# Designing a nanobody against SecD

The starting design was a 115-residue nanobody set against the preprotein translocase subunit SecD from Pseudomonadota, which it met mainly through CDR1 and CDR2. All structures and outcomes here came from a structure prediction model, and real binding may differ.

Target sequence: MWRSGFVVGLLVVAGCSGPPPAPQGEWSCISDDGRLFVDVAYVGDGMKRGTARMTQSDGALDFDVQMTFQGIWALKADKLTESMTVEIVSAIANGAPMPVENQAVLRNGFGAEQVATVKVTGPDAMALINDVYGLSCTRA

Starting nanobody: QVQLVESGGGLVQAGGSLRLSCAASGFTLRFKTVAWYRQAPGKEREWVAAIFALVGLTKYADSVKGRFTISRDNAKNTVYLQMNSLKPEDTAVYYCYVYGSGDYWGQGTQVTVSA

Structure prediction before any mutation:
């Protein structure tokens, strides 16, 4: 009876081959300058979610911002279009809470629609590159 | 190529004002922290002010608070230093510096404040 094979076949087919093609999956990413850390899940239905931390501790202007995000993504050829709603979990600047107006600019700017080139660098590695930043990502 | 070009320096009488510019090419300042430093002859280079261009967050050295204002125009990929109420001790070469991308310094612009 094909009904039992149908259910088993769907579950087995969905999980039998290796990891889904990039950018799908769960990734830990770091920016080229080491200031931005991102943990992101790109889900096959076009949803993304995760956390980000952006830090600078050079003494002249210091900050530590932790965020969560959820949003959408789409891939066309090697161009990843994404946008997200950002929630700031904590934002410290120069030893004090970041001013709320700076937090608002950050939320809107970080979450705005972005386009990056996806460059697969290995079976468990990719880079996300645009004209502002580069992220090096490894599957989690 | 990455370049930082300072401009706007000159000779001004004490109490006067100058506006310095730091224009970047070859990369985008929007997600960068940009600072102004200055160096008088025979002295160590000292930090003056900084801005995180994305959000406009700023910090100033105590010696310039209330007199100097750092700002940015992300559309022009440029950071500014408005210097008001200038004093002879502000005389120095002013340098623009970008954090987190290696040691990118401009060539500097001379500011001379006469008594």

Numbering runs sequentially along each chain, not by an antibody scheme, and residues are the binder's unless assigned to the target. In CDR1, Phe31 rested on target Val132, Lys32 formed a salt bridge with target Asp33, and Thr33 hydrogen-bonded to target Gln56. In CDR2, Phe52 lay against target Met54 and Phe63, Val55 met the helix bearing target Asn102, Val105 and Leu106, and Ala50, Leu57 and Lys59 surrounded target Leu61. This design was the first incumbent, the best so far, from which each variant was made.

## 1. Positions 33, 56 and 100

With valine in place of Thr33, asparagine in place of Gly56 and arginine in place of Gly100, the complex showed impaired predicted binding. Arg100 gained a salt bridge with target Asp32, but valine, lacking a hydroxyl, gave up the hydrogen bond to target Gln56. Backbone bonds to target Arg35 and Asn102 also disappeared. No single substitution could be blamed, and the incumbent stayed.

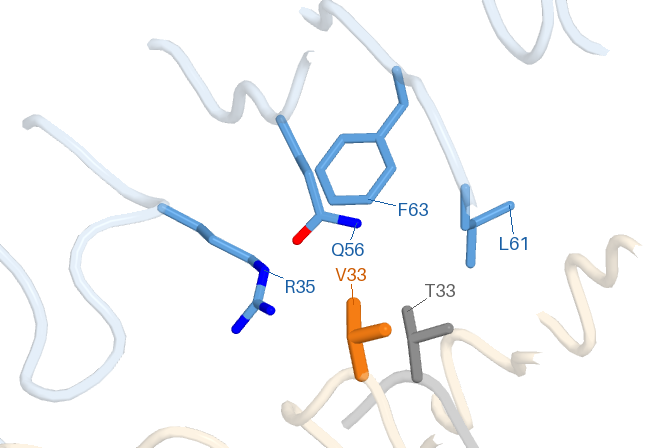
Valine in place of Thr33 near target Arg35, Gln56, Leu61 and Phe63, with the old side chain gray, the new one orange and target residues blue. The close-ups each come from a single predicted structure, whose polar contacts are dashed; the discussion ignores those that don't recur across predictions.

## 2. Positions 33, 52, 59 and 99

Compared with the incumbent, the binder carrying alanine in place of Thr33, proline in place of Phe52, arginine in place of Lys59 and leucine in place of Tyr99 showed a large loss of predicted affinity. It could not be placed reliably on the target. Removing the aromatic ring that had covered target Met54 and Phe63 was one plausible cause.

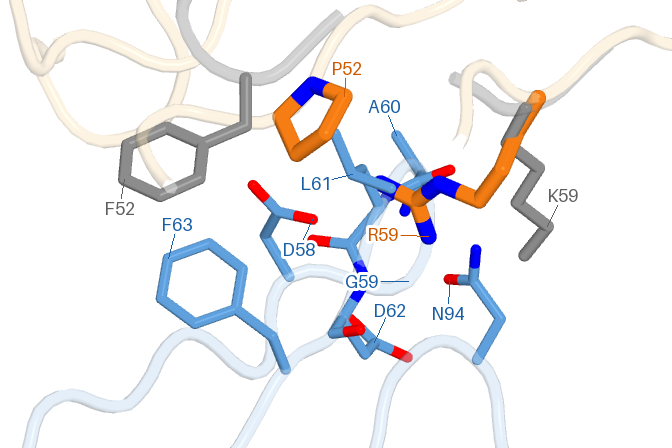
Arginine in place of Lys59 and proline in place of Phe52, overlaid on the earlier pose near target Leu61, Phe63 and Asn94.

## 3. Positions 33, 99 and 100

Valine in place of Thr33, with arginine in place of both Tyr99 and Gly100, produced tighter modelled binding. Tyr99 had only grazed the target, whereas Arg99 hydrogen-bonded to the backbone of target Asp33, despite the like charge of target Arg35 nearby. Val33 leaned on target Arg35 and Phe63, while Lys32 and Ser101 engaged target Asp32. Positive charge probably suited this acidic loop. The variant, which shared Val33 and Arg100 with the first, became the incumbent.

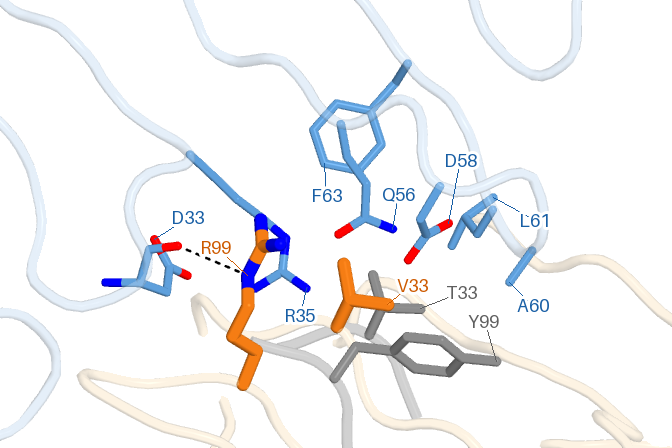
Valine in place of Thr33 and arginine in place of Tyr99, near target Asp33, Arg35, Gln56 and Phe63.

## 4. Positions 56, 99 and 100

Relative to the incumbent, asparagine in place of Gly56, serine in place of Arg99 and glycine in place of Arg100 seemed to disfavor complex formation strongly in the model. Ser99 found hydrogen bonds to target Arg35 and Asp58, but Lys32 lost its salt bridge with target Asp32. The new bonds apparently could not make up for stripping positive charge from CDR3.

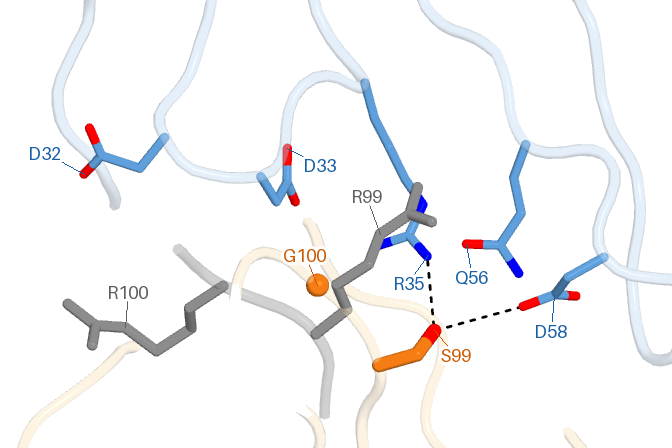
Serine in place of Arg99 and glycine in place of Arg100, near target Asp32, Asp33, Arg35 and Asp58.

## 5. Positions 31, 99 and 101

With methionine in place of Phe31, lysine in place of Arg99 and arginine in place of Ser101, predicted binding was essentially unchanged. Met31 kept contact with target Val132 but not Phe110. Lys99 preserved the charge, and Arg101 kept the backbone bond to target Asp32. The set seemed tolerated, but the incumbent remained.

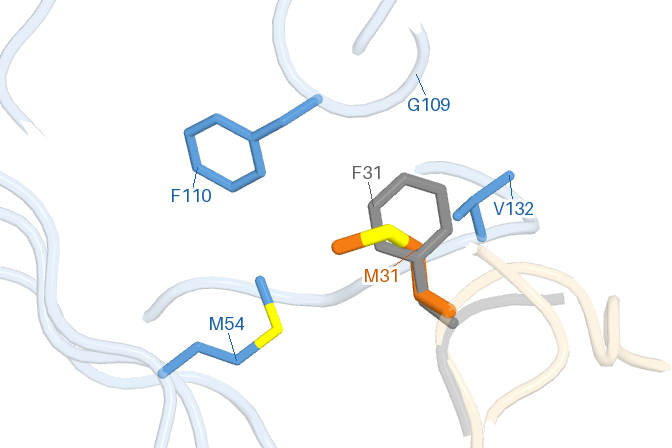
Methionine in place of Phe31, near target Phe110 and Val132.

## 6. Positions 50, 58, 100 and 101

The binder carrying tyrosine in place of Ala50, histidine in place of Thr58, phenylalanine in place of Arg100 and tyrosine in place of Ser101 showed lower predicted affinity than the incumbent. His58 gained a backbone bond to target Asn94, but both position 50 and Leu57 lost their hold on target Leu61. Tyrosine may have been too bulky where alanine had fitted.

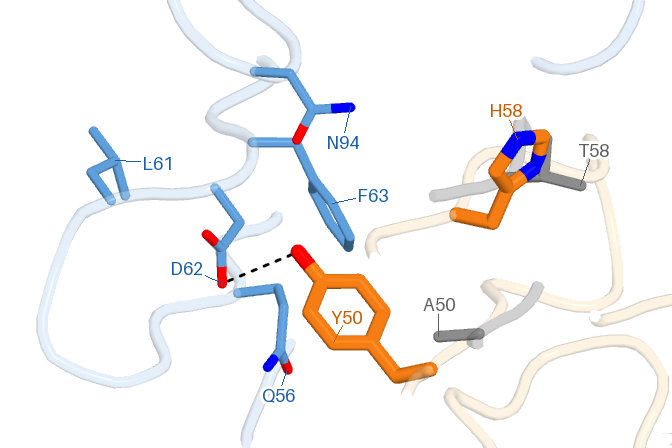
Tyrosine in place of Ala50 and histidine in place of Thr58, near target Leu61, Phe63 and Asn94.

## 7. Positions 33, 50, 56 and 57

Proline in place of Val33, leucine in place of Ala50, alanine in place of Gly56 and tyrosine in place of Leu57 produced far looser modelled binding. No dependable arrangement of the complex emerged. Ala50 and Leu57 had both touched target Leu61, so enlarging them may have crowded it, though proline could also have distorted CDR1.

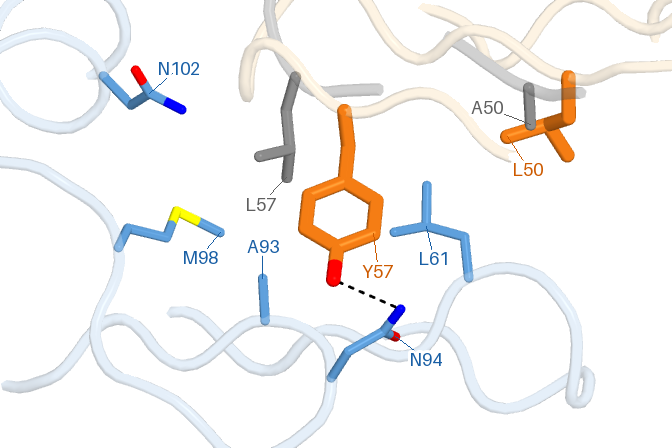
Tyrosine in place of Leu57 and leucine in place of Ala50, near target Leu61, Ala93 and Asn94.

## 8. Positions 28, 53, 56 and 59

Serine in place of Thr28, isoleucine in place of Ala53, and asparagine in place of both Gly56 and Lys59 seemed to favor complex formation in the model. Ser28 paired backbone to backbone with target Asp131, the shorter Asn59 kept a bond to the backbone of target Ala60, and Leu54 gained contact with target Leu106. Ile53 and Asn56 made no lasting contact, and bonds to target Asp32 and Asp33 were lost, so the contacts did not clearly explain the gain. All four substitutions passed into the new incumbent.

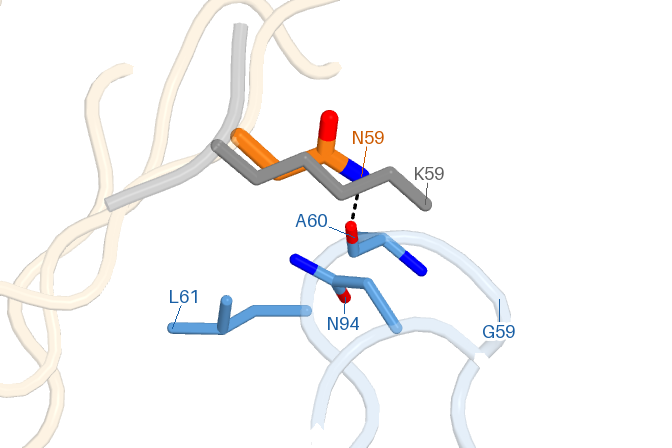
Asparagine in place of Lys59, near target Gly59, Ala60, Leu61 and Asn94.

## 9. Positions 31, 32, 50 and 100

With valine in place of Phe31, leucine in place of both Lys32 and Ala50, and histidine in place of Arg100, predicted binding was severely impaired. The model settled on no trustworthy pose. Leucine could not supply Lys32's salt bridge with target Asp32, and position 50 had again grown, so either may have contributed.

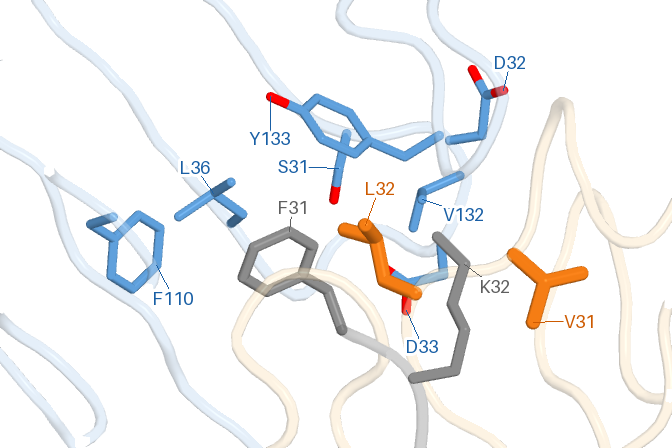
Leucine in place of Lys32 and valine in place of Phe31, near target Asp32, Asp33, Phe110 and Val132.

## 10. Positions 28, 32, 54 and 55

Against the incumbent, the binder carrying asparagine in place of both Ser28 and Lys32, isoleucine in place of Leu54 and glycine in place of Val55 showed a steep loss of expected affinity. Asn28 and Ile54 preserved their predecessors' contacts. Neutral Asn32, however, lost the salt bridge, and Gly55 had no side chain to cover target Val105 and Leu106. These seemed the likelier costs.

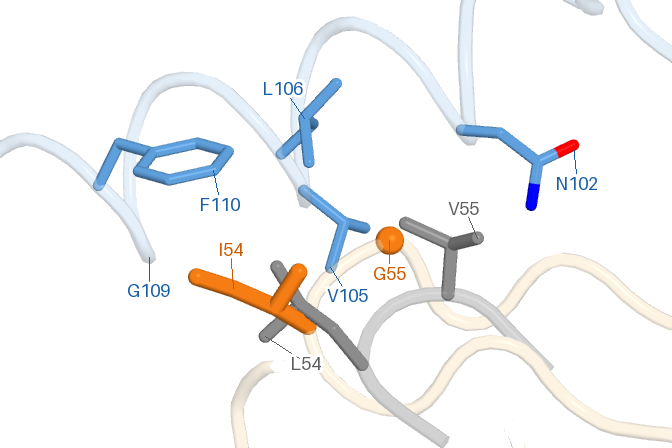
Isoleucine in place of Leu54 and glycine in place of Val55, near target Asn102, Val105, Leu106 and Phe110.

## 11. Positions 31, 51, 99 and 100

Glycine in place of Phe31, leucine in place of Ile51, glutamate in place of Arg99 and lysine in place of Arg100 produced much looser predicted binding. The binder shifted: Glu99 reached target Gln56 and Ala60, while Ser28 and Lys32 lost their bonds. Glycine removed the hydrophobic contact with target Phe110, and glutamate presumably suited the acidic loop poorly.

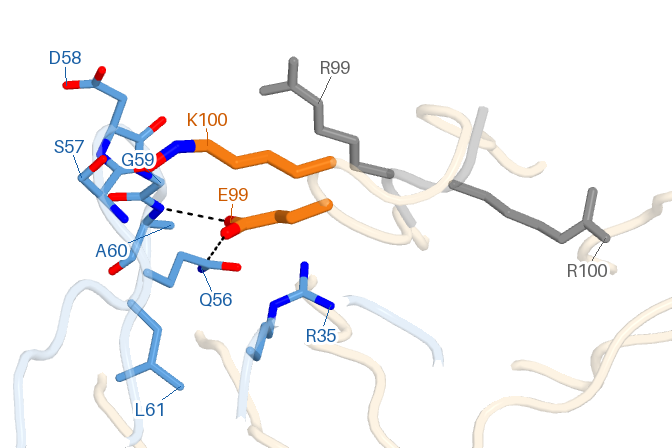
Glutamate in place of Arg99 and lysine in place of Arg100, with the old binder overlaid on the new pose, near target Arg35, Gln56, Ser57 and Ala60.

## 12. Positions 30, 55, 100 and 101

Asparagine in place of Arg30, tyrosine in place of Val55, lysine in place of Arg100 and glutamine in place of Ser101 seemed to disfavor the modelled complex heavily. Tyr55 extended to target Met98 and Lys100 formed a salt bridge with target Asp32, though backbone bonds to target Asn102 and Asp33 went, as did Leu54's contact with target Leu106. These trades hardly explained so large a fall.

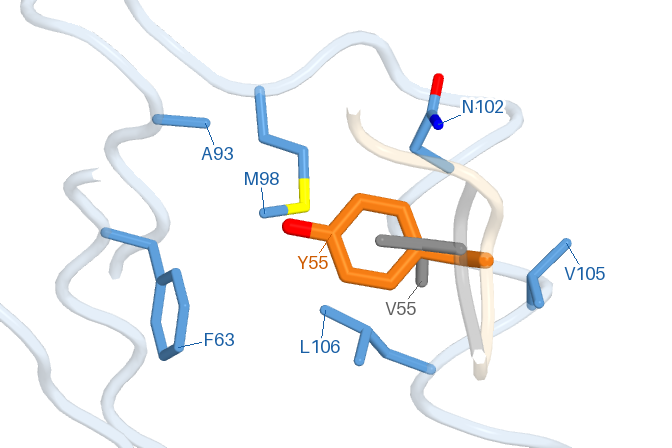
Tyrosine in place of Val55, near target Met98, Asn102, Val105 and Leu106.

## 13. Positions 28, 31, 32 and 33

With histidine in place of both Ser28 and Val33, methionine in place of Phe31 and asparagine in place of Lys32, computed binding was greatly impaired. His28 added a hydrogen bond to target Asp131, but Asn32 again forfeited the salt bridge. Phe52 and Leu57 both left target Phe63, perhaps displaced by the larger His33.

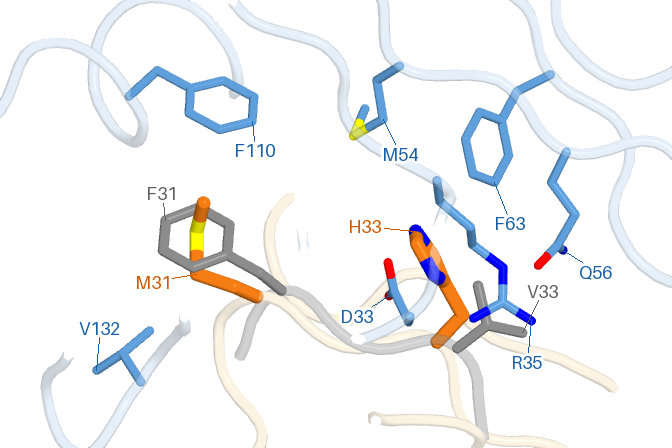
Histidine in place of Val33 and methionine in place of Phe31, near target Arg35, Phe63, Phe110 and Val132.

## 14. Positions 52, 59 and 100

The binder carrying serine in place of Phe52, lysine in place of Asn59 and phenylalanine in place of Arg100 showed far lower predicted affinity than the incumbent. Lys59 kept the contacts with target Ala60 and Leu61. Serine, however, could not replace the ring against target Met54, Phe63 and Leu106, a likely cost. The bonds from position 100 and Lys32 to the acidic loop also vanished.

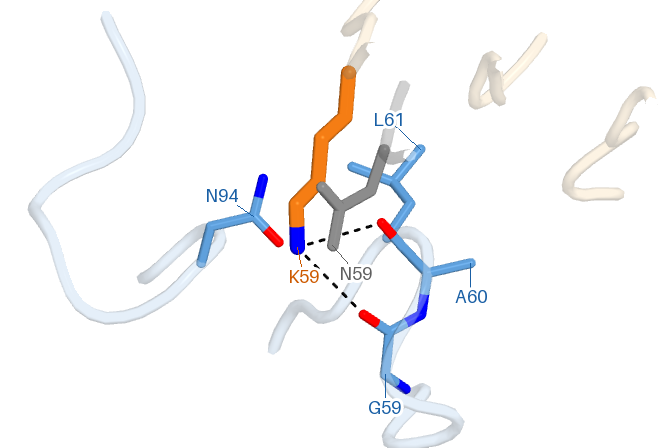
Lysine in place of Asn59, near target Gly59, Ala60, Leu61 and Asn94.

## 15. Positions 27, 30, 32 and 101

Lysine in place of Phe27, proline in place of Arg30, histidine in place of Lys32 and asparagine in place of Ser101 produced much looser modelled binding. His32 rested against target Asp33 and Tyr133 without a salt bridge, although Arg100 picked one up with target Asp32. Losing Lys32 was again a suspect, as was stiffening CDR1 with proline.

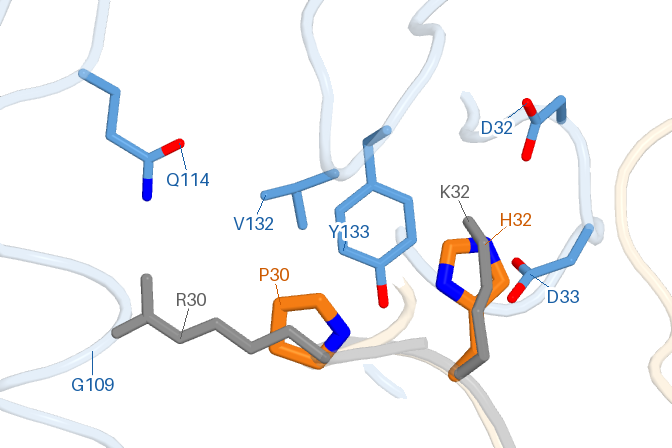
Histidine in place of Lys32 and proline in place of Arg30, near target Asp32, Asp33, Val132 and Tyr133.

## 16. Positions 31, 33 and 99

Relative to the incumbent, leucine in place of Phe31, serine in place of Val33 and lysine in place of Arg99 seemed to favor complex formation in the model. Leu31 still covered target Phe110 and Val132. Ser33 traded valine's nonpolar contacts for the hydrogen bond to target Gln56 that threonine had once made. Lys99 bonded to the backbone of target Asp33, and Arg30 to that of target Gly109. Together these apparently outweighed the backbone bonds lost by Val55 and Arg100, and the variant became the incumbent.

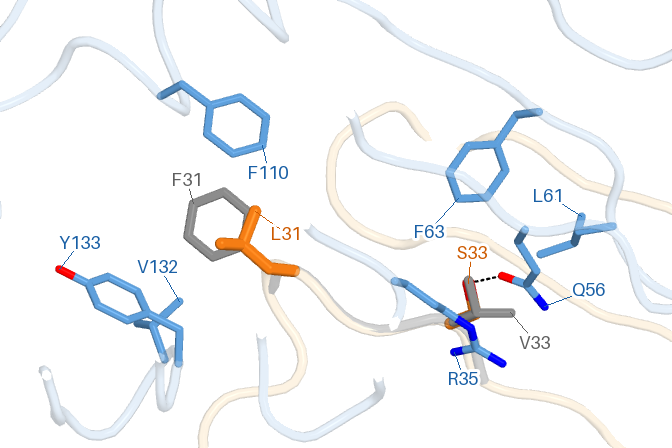
Leucine in place of Phe31 and serine in place of Val33, near target Gln56, Phe110 and Val132.

## What the predictions favored

This last incumbent was the best design overall, with a confidently modelled interface and far better predicted binding than the start. It had acquired Ser28, Leu31, Ser33, Ile53, Asn56, Asn59, Lys99 and Arg100.

Final nanobody: QVQLVESGGGLVQAGGSLRLSCAASGFSLRLKSVAWYRQAPGKEREWVAAIFILVNLTNYADSVKGRFTISRDNAKNTVYLQMNSLKPEDTAVYYCYVKRSGDYWGQGTQVTVSA

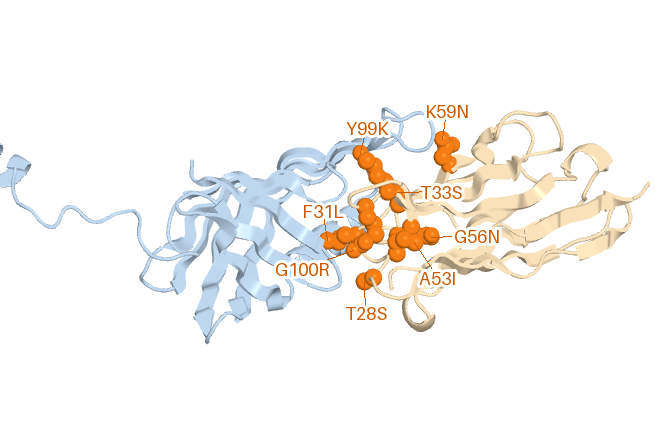
The whole final complex, with the target pale blue, the binder pale orange and side chains that differ from the start as orange spheres.

Because substitutions always came in groups, each preference remained an inference. At target Asp32 and Asp33, the predictions favored positive charge: Lys32 for salt bridges, lysine or arginine at 99, and arginine at 100. Across the target's nonpolar surface, they favored Phe52 on Met54 and Phe63, Leu54 and Val55 on the helix, a small Ala50 with Leu57 around Leu61, and a sizeable hydrophobic residue at 31 against Phe110 and Val132. Position 33 did well with a compact side chain, finally a serine bonded to target Gln56, while Ser28 and Asn59 secured the edges through the target's backbone.

The predictions disfavored variants that replaced Lys32, Phe52 or Arg100, enlarged Ala50, put glycine or tyrosine at 55, removed the positive charge at 99, or introduced proline into the binding loops. New hydrogen bonds elsewhere did not rescue them.